# Mutating a minibinder against an Enterobacterales DNA-binding protein

The target is a DNA-binding protein from Enterobacterales.

Target sequence: MATMIKKGAGIKLPDCPIVFYLPQPSLSLTDYAAQTGQTERAVRQQADNNQLVLMKEKAGRERRVNMVYLLLSAYEEAQEALSQKVK

Starting binder sequence: SMTIEEFLVILAELARKKGSKELRLIAYELFEAVFGPEKVDPKFREAYDNDIEAFTEIIKEAVKEYLEELAS

Computed backbone of the complex, before any changes:
């Protein structure tokens, strides 16, 4: 399995190919709401408040959650948590 | 570096501690990818929906069993 060791969008890529475990690289706000058990209103508010990282879309296109960014951010957070267990 | 198994356990624990629905979703998807759809049974799905503590424990137990099988 190929390792994704490539810097992009300010996130350091992990040594293992965790991105290949995602079923979809993005979700519509509707699908994200359904899959997380949230209302569309709650998810729209998160997007409007810059609490979700969205895909770059052309004007008039439906907003989509960037699931790759979420995965990579979660990996960084887990790495930090692991390193802090020493204390 | 962190193994996929370590990541999954830590991710589930973070989702529980923070009450993060996004981390919970990612943990669910990774669990299915790592262990296969047959491990995503009704008990696991109900825990995902309704019982974050049970969700976390199912993930931790599955990883523990997997690692024990590798060591045998």
């Amino acid at each position: 399995m190929a390792t994704m060791i490539k810097k992009g969008a300010g996130i350091k890529l992990p040594d293992c190919p965790i991105v290949f475990y995602l079923p979809q690289p993005s979700l519509s706000l509707t699908d994200y709401a359904a899959q997380t058990g949230q209302t569309e209103r709650a998810v729209r508010q998160q997007a409007d408040n810059n609490q979700l990282v969205l895909m770059k879309e052309k004007a008039g296109r439906e907003r989509r959650v960037n699931m790759v960014y979420l995965l990579l951010s979660a990996y960084e957070e887990a790495q930090e948590a692991l390193s802090q267990k020493v204390k | 570096s962190m193994t996929i198994e370590e990541f999954l356990v830590i991710l589930a624990e973070l989702a529980r501690k923070k009450g993060s629905k996004e981390l919970r979703l990612i943990a669910y998807e990774l669990f299915e990818a790592v262990f296969g759809p047959e491990k995503v049974d009704p008990k696991f799905r109900e825990a995902y929906d309704n019982d974050i503590e049970a969700f976390t424990e199912i993930i931790k137990e599955a990883v523990k069993e997997y690692l024990e099988e590798l060591a045998s």

Every structure and binding effect here is a computed best guess, not a measurement.

## The two contact helices

Q: With L14E and I26A, would the binder hold the target more firmly?

A: No, far less firmly, the prediction says. In the starting binder, L14 on helix 1 rests against the target's E77 and A78, while I26 on helix 2 meets its L70 and L71. The mutant has no reliable placement. Putting a negative charge beside the target's E77 could hurt, as could shrinking a hydrophobic contact.

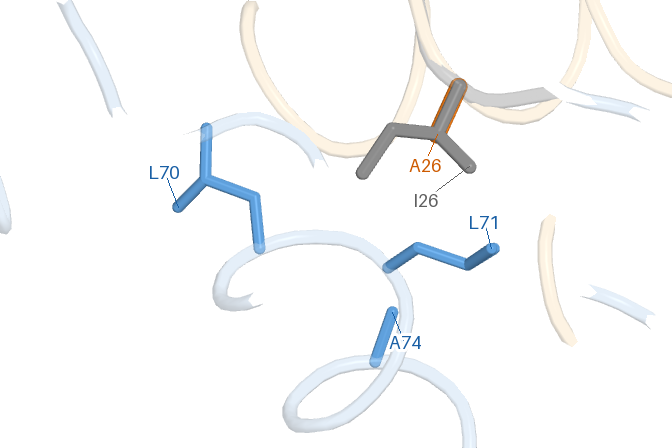
I26A near target L70, L71 and A74, overlaid on the parent's pose, with the old side chain gray, the new orange and target residues blue. Each close-up shows one of several predicted models, with close polar atoms joined by dashes; only those that persist from model to model count as bonds in the text.

Q: What would you expect from M2S with L14Y?

A: Expect much weaker binding, with no convincing modelled complex. The binder's M2, in the opening loop, lies across target Y75, A78, Q79 and L82. Serine is probably too short and polar to cover that patch, and tyrosine may crowd the space that binder L14 fills.

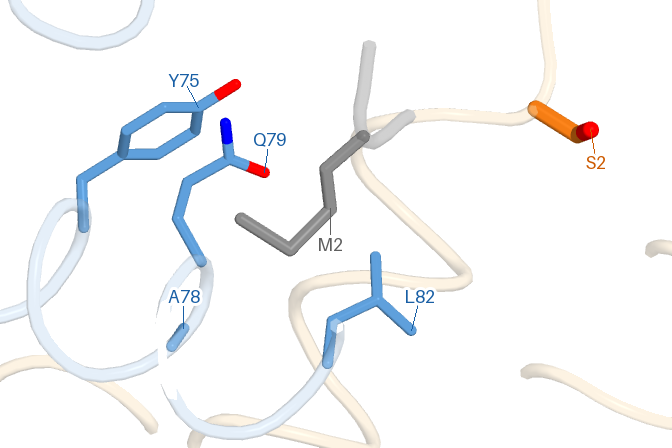
M2S overlaid on the parent's pose, near target Y75, A78, Q79 and L82.

Q: What is the predicted effect of L25A with I26F?

A: Decline, and a large one. The binder's L25, on helix 2, nestles against target Y32, Q35 and T36. Alanine would leave a gap there, while a rigid ring next door may fit poorly against target L70 and L71. The mutant's pose is too uncertain to check either idea.

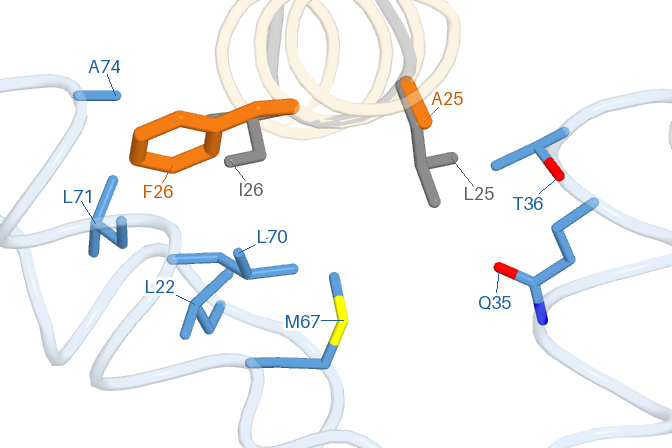
L25A and I26F overlaid on the parent's pose, near target Q35, T36, L70 and L71.

## Along helix 1

Q: Is it true that the T3S, I10T mutant binds more poorly than the parent sequence?

A: No, it is predicted to bind more strongly, and it becomes the parent sequence. Binder position 3 makes no lasting target contact either way. At position 10, isoleucine touches target A78 and L82, whereas threonine keeps only A78.

Elsewhere, binder E13 gains a salt bridge to target K85 and binder L14 reaches target A81. Binder K18 stops packing against target E77 but keeps their salt bridge. Perhaps the smaller threonine lets the helix settle differently, though neither mutation is tested alone.

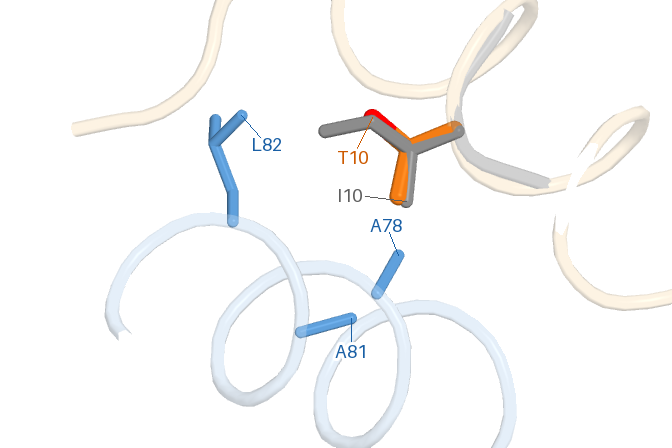
I10T beside target A78, A81 and L82.

Q: Is F7Y with K18H likely to hurt the interaction?

A: Yes, badly, in the prediction, which finds no dependable pose. The binder's F7 sits in a hydrophobic pocket formed by target I18, L71, A74, Y75 and A78, where an added hydroxyl may be costly to bury. Histidine, shorter and mostly neutral, is also a poor substitute for binder K18 in its salt bridge to target E77.

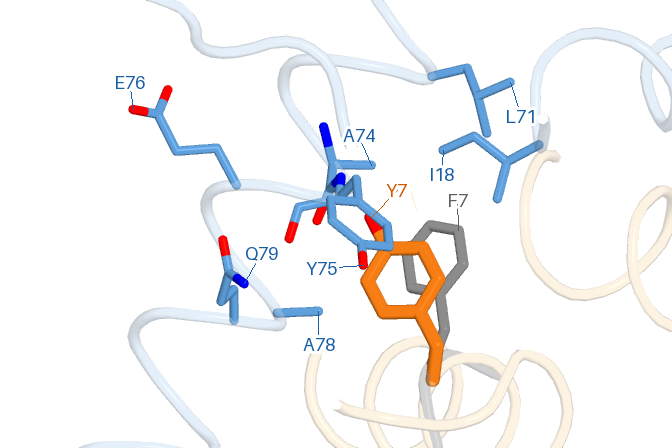
F7Y overlaid on the parent's pose, among target I18, L71, A74, Y75 and A78.

## The edges of the interface

Q: Does T10S with E29V reduce the binder's affinity?

A: Yes, predicted affinity drops sharply, and the binding position becomes uncertain. In the parent, binder T10 touches target A78, and binder E29 on helix 2 lies against target P23. Serine gives up a methyl group that may matter for packing, while branched valine tends to suit helices less well than glutamate.

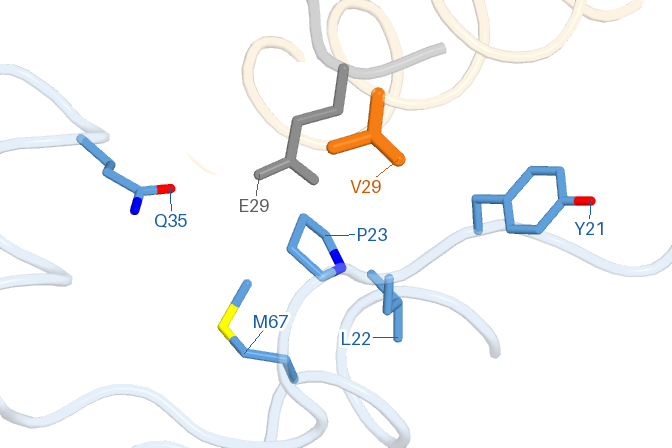
E29V near target Y21, L22 and P23.

Q: Would L14F with K18L give the binder a firmer hold?

A: No, the predicted hold is far weaker, with no clear docking. Binder L14 now fits against target E77, A78 and A81, a helical surface that may lack room for a ring. Leucine at binder position 18 cannot form the salt bridge to target E77.

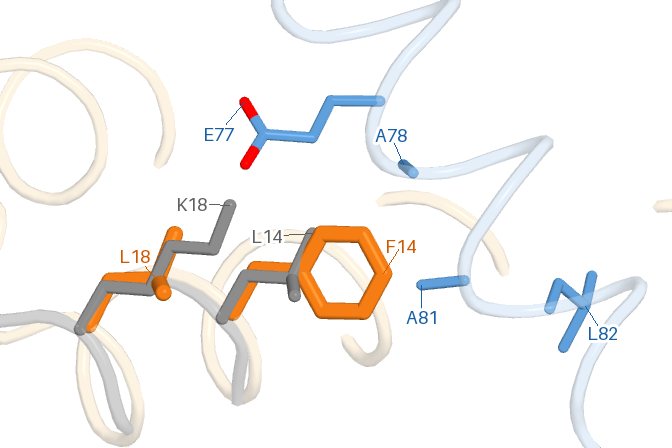
L14F and K18L overlaid on the parent's pose, near target E77, A78 and A81.

Q: What should we expect from S1Y with Y48F?

A: Expect much weaker binding; the modelled pose is no longer trustworthy. The binder's S1 only grazes target D15, but its Y48, on helix 3, hydrogen-bonds to the backbone of target Q35. Phenylalanine lacks the hydroxyl for that bond, a plausible cause, although the bulky new first residue could contribute.

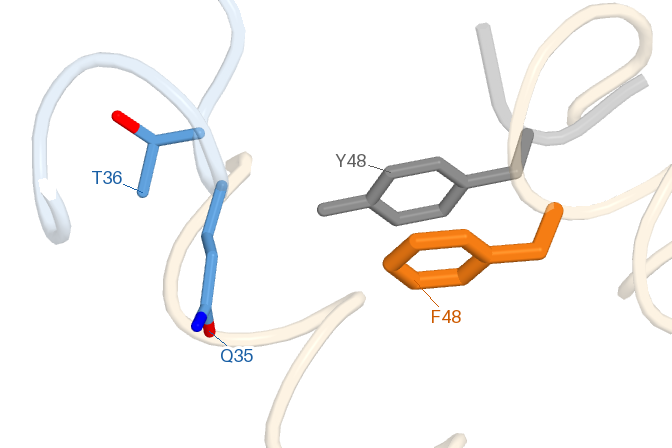
Y48F near target Q35 and T36.

Q: How would you sum up the predicted effect of E6I, E13Y, L14F and L23F?

A: A steep decline, without a credible pose. In the parent, binder E6 touches target L82, and binder L23 on helix 2 touches target A74. The mutant makes both bulkier or greasier, removes the charge pairing binder E13 with target K85, and again puts a ring at binder position 14. Their shares of the loss cannot be separated.

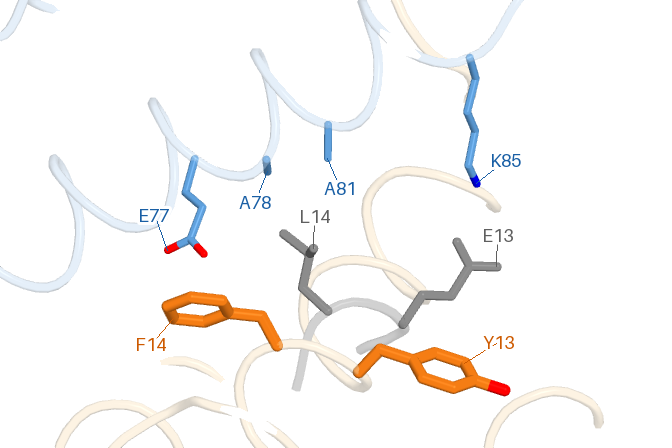
L14F and E13Y overlaid on the parent's pose, near target E77, A78, A81 and K85.

## Around the target's Y21 and T36

Q: A colleague thinks the I4W, L11Y, L23D, V34M mutant binds more poorly than the parent sequence. Is that so?

A: Yes, much more poorly, by prediction. Binder I4 and V34 both lean on target Y21, but the new tryptophan only brushes target P17 and the methionine finds no stable partner. Binder Y11 packs against target A74, which leucine only skimmed, while binder D23 loses that contact and may be repelled by target E77.

The binder also shifts: its K21 trades target Q38 for T36, and its E22 reaches T36 too. Its R24 loses a hydrogen bond to that residue's backbone, and its E13 loses the salt bridge to target K85.

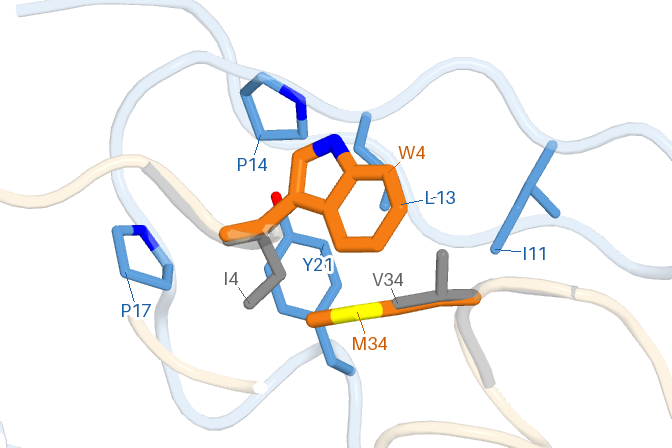
I4W and V34M near target P17 and Y21, with the old binder overlaid on the new pose.

Q: Is E22V with L25H likely to harm the interaction?

A: Yes, the predicted harm is large, and no pose stands out. Binder E22 lies against target L70, which shorter valine may not reach. Binder L25 is surrounded by target Y32, Q35, T36 and M67, a niche that seems better suited to leucine than to a polar ring.

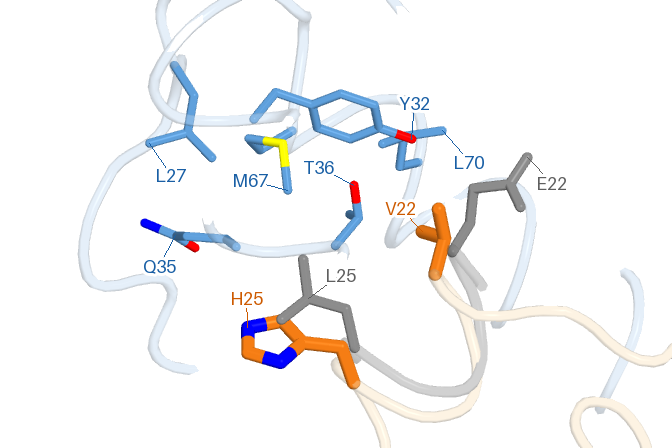
L25H and E22V near target Y32, Q35, T36, M67 and L70.

Q: Does E13D with V34I lower affinity?

A: No, predicted affinity stays about the same, and the parent sequence is kept. Isoleucine at binder position 34 touches target Y21 just as valine does. The shorter aspartate at binder position 13 loses the salt bridge to target K85, suggesting that this bridge is dispensable, unless the isoleucine compensates.

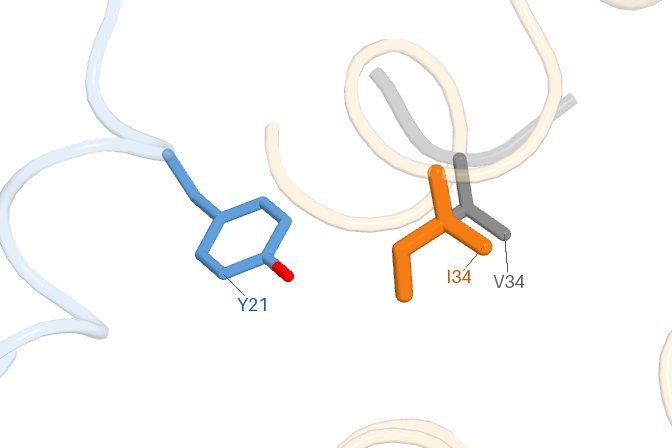
V34I beside target Y21.

Q: With K17E and E29N, would the binder grip more firmly?

A: Yes, the predicted grip is firmer, and this mutant becomes the parent sequence. Binder position 17, on helix 1, has no persistent target contact before or after. Binder N29 lies against target P23 as glutamate did, and binder V34 slips away from target Y21. These contacts do not explain the gain.

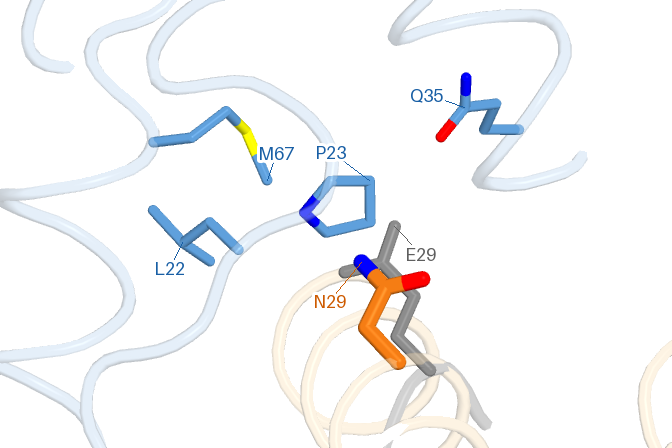
E29N near target L22, P23 and Q35.

Q: What would you expect from I4M, L11Y, L25F and Y48A together?

A: Expect far weaker binding and an unresolved pose. Binder I4 has no consistent contact in this parent, but binder L11 touches target A74 and binder L25 meets target Y32, Q35 and T36. Rings may overfill both sites, while alanine at binder position 48 cannot keep tyrosine's hydrogen bond to target Q35.

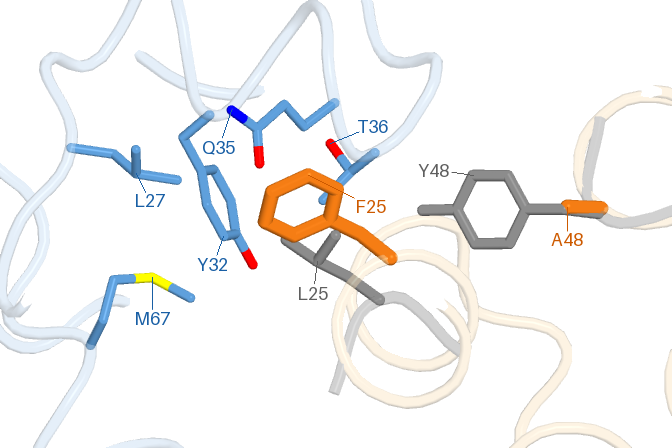
L25F and Y48A overlaid on the parent's pose, near target Y32, Q35 and T36.

## Facing the target's A74 to A78

Q: What is predicted for L11Y with L23F?

A: Decline, a severe one that leaves the pose in doubt. Both binder leucines rest against target A74, so two aromatic rings plausibly crowd this spot and hold the helices apart.

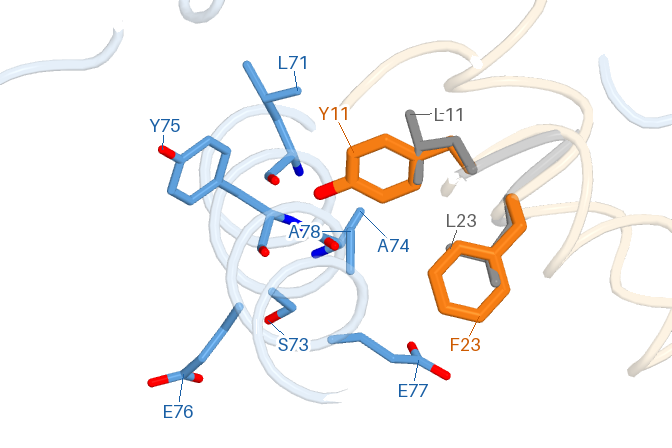
L11Y and L23F overlaid on the parent's pose, near target A74, E77 and A78.

Q: Is it true that the L11A, G19K, L23K, Y66R mutant binds more poorly than the parent sequence?

A: No, predicted binding is stronger, and this becomes the parent sequence. Binder positions 11 and 23 both let go of target A74, but the new K23 packs against target E77 and forms a salt bridge with it. Binder L25 also regains target M67. Binder positions 19, in a loop, and 66, on helix 4, have no lasting target contact before or after.

The new charge pair is an appealing explanation, consistent with the decline of the mutant carrying aspartate at 23, but no mutant isolates it.

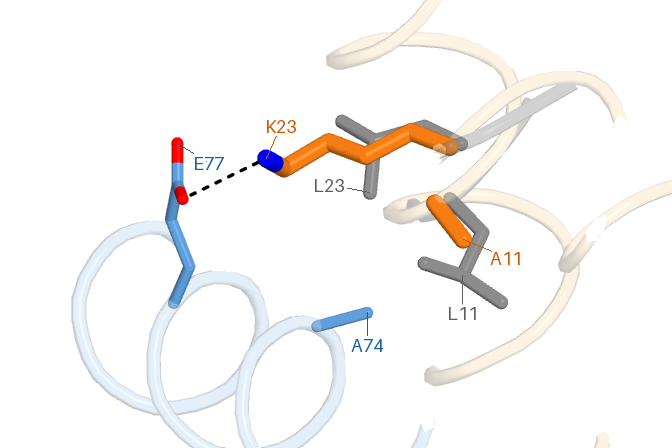
L23K and L11A near target A74 and E77.

Q: Is T10W with Y48T likely to hurt binding?

A: Yes, it is predicted to hurt greatly, leaving no believable complex. Tryptophan is probably too large where binder T10 meets target A78, and threonine is likely too short to replace binder Y48's hydrogen bond to target Q35.

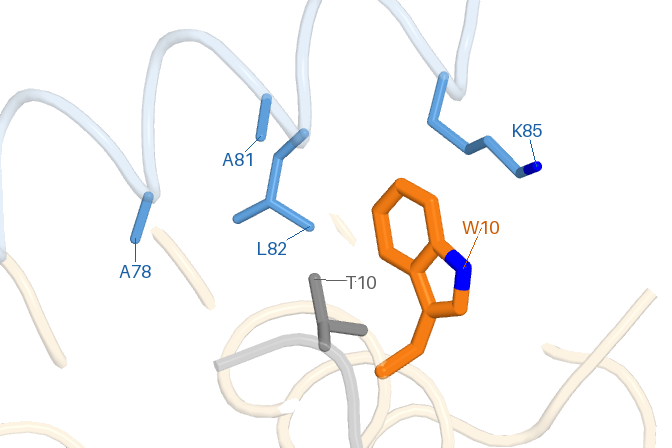
T10W near target A78, A81, L82 and K85.

## What this target wants

The best design carries T3S, I10T, L11A, K17E, G19K, L23K, E29N and Y66R. It is predicted to bind far better than the start, with a confidently modelled interface.

Final binder sequence: SMSIEEFLVTAAELAREKKSKEKRLIAYNLFEAVFGPEKVDPKFREAYDNDIEAFTEIIKEAVKERLEELAS

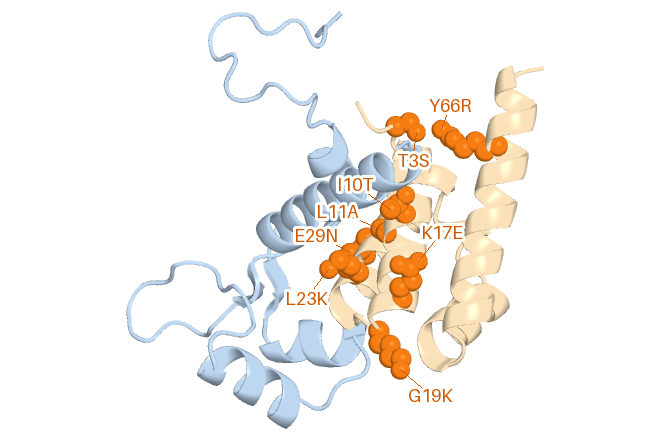
The final complex, with the target pale blue, the binder pale orange and side chains that differ from the start as orange spheres.

The predictions favor a closely fitted hydrophobic core. Binder M2 and F7 cover the patch around target Y75 and A78, binder L14 meets target A78 and A81, binder L25 fills the niche by target Y32, and binder I26 meets target L70, L71 and A74. Binder I4, L30, A33 and V34 lie against target Y21.

Around that core, they favor lysines at binder positions 18 and 23 facing target E77, and binder R24 and Y48 hydrogen-bonding to the backbone of target T36 and Q35. The best design has modest side chains at binder positions 10, 11 and 29, and its salt bridge to target K85 looks optional.

They disfavor aromatic rings at binder positions 10, 11, 14, 23, 25 and 26, acids at 14 or 23, and replacing F7 or Y48. Every mutant combines mutations, so each preference for a single position remains an inference.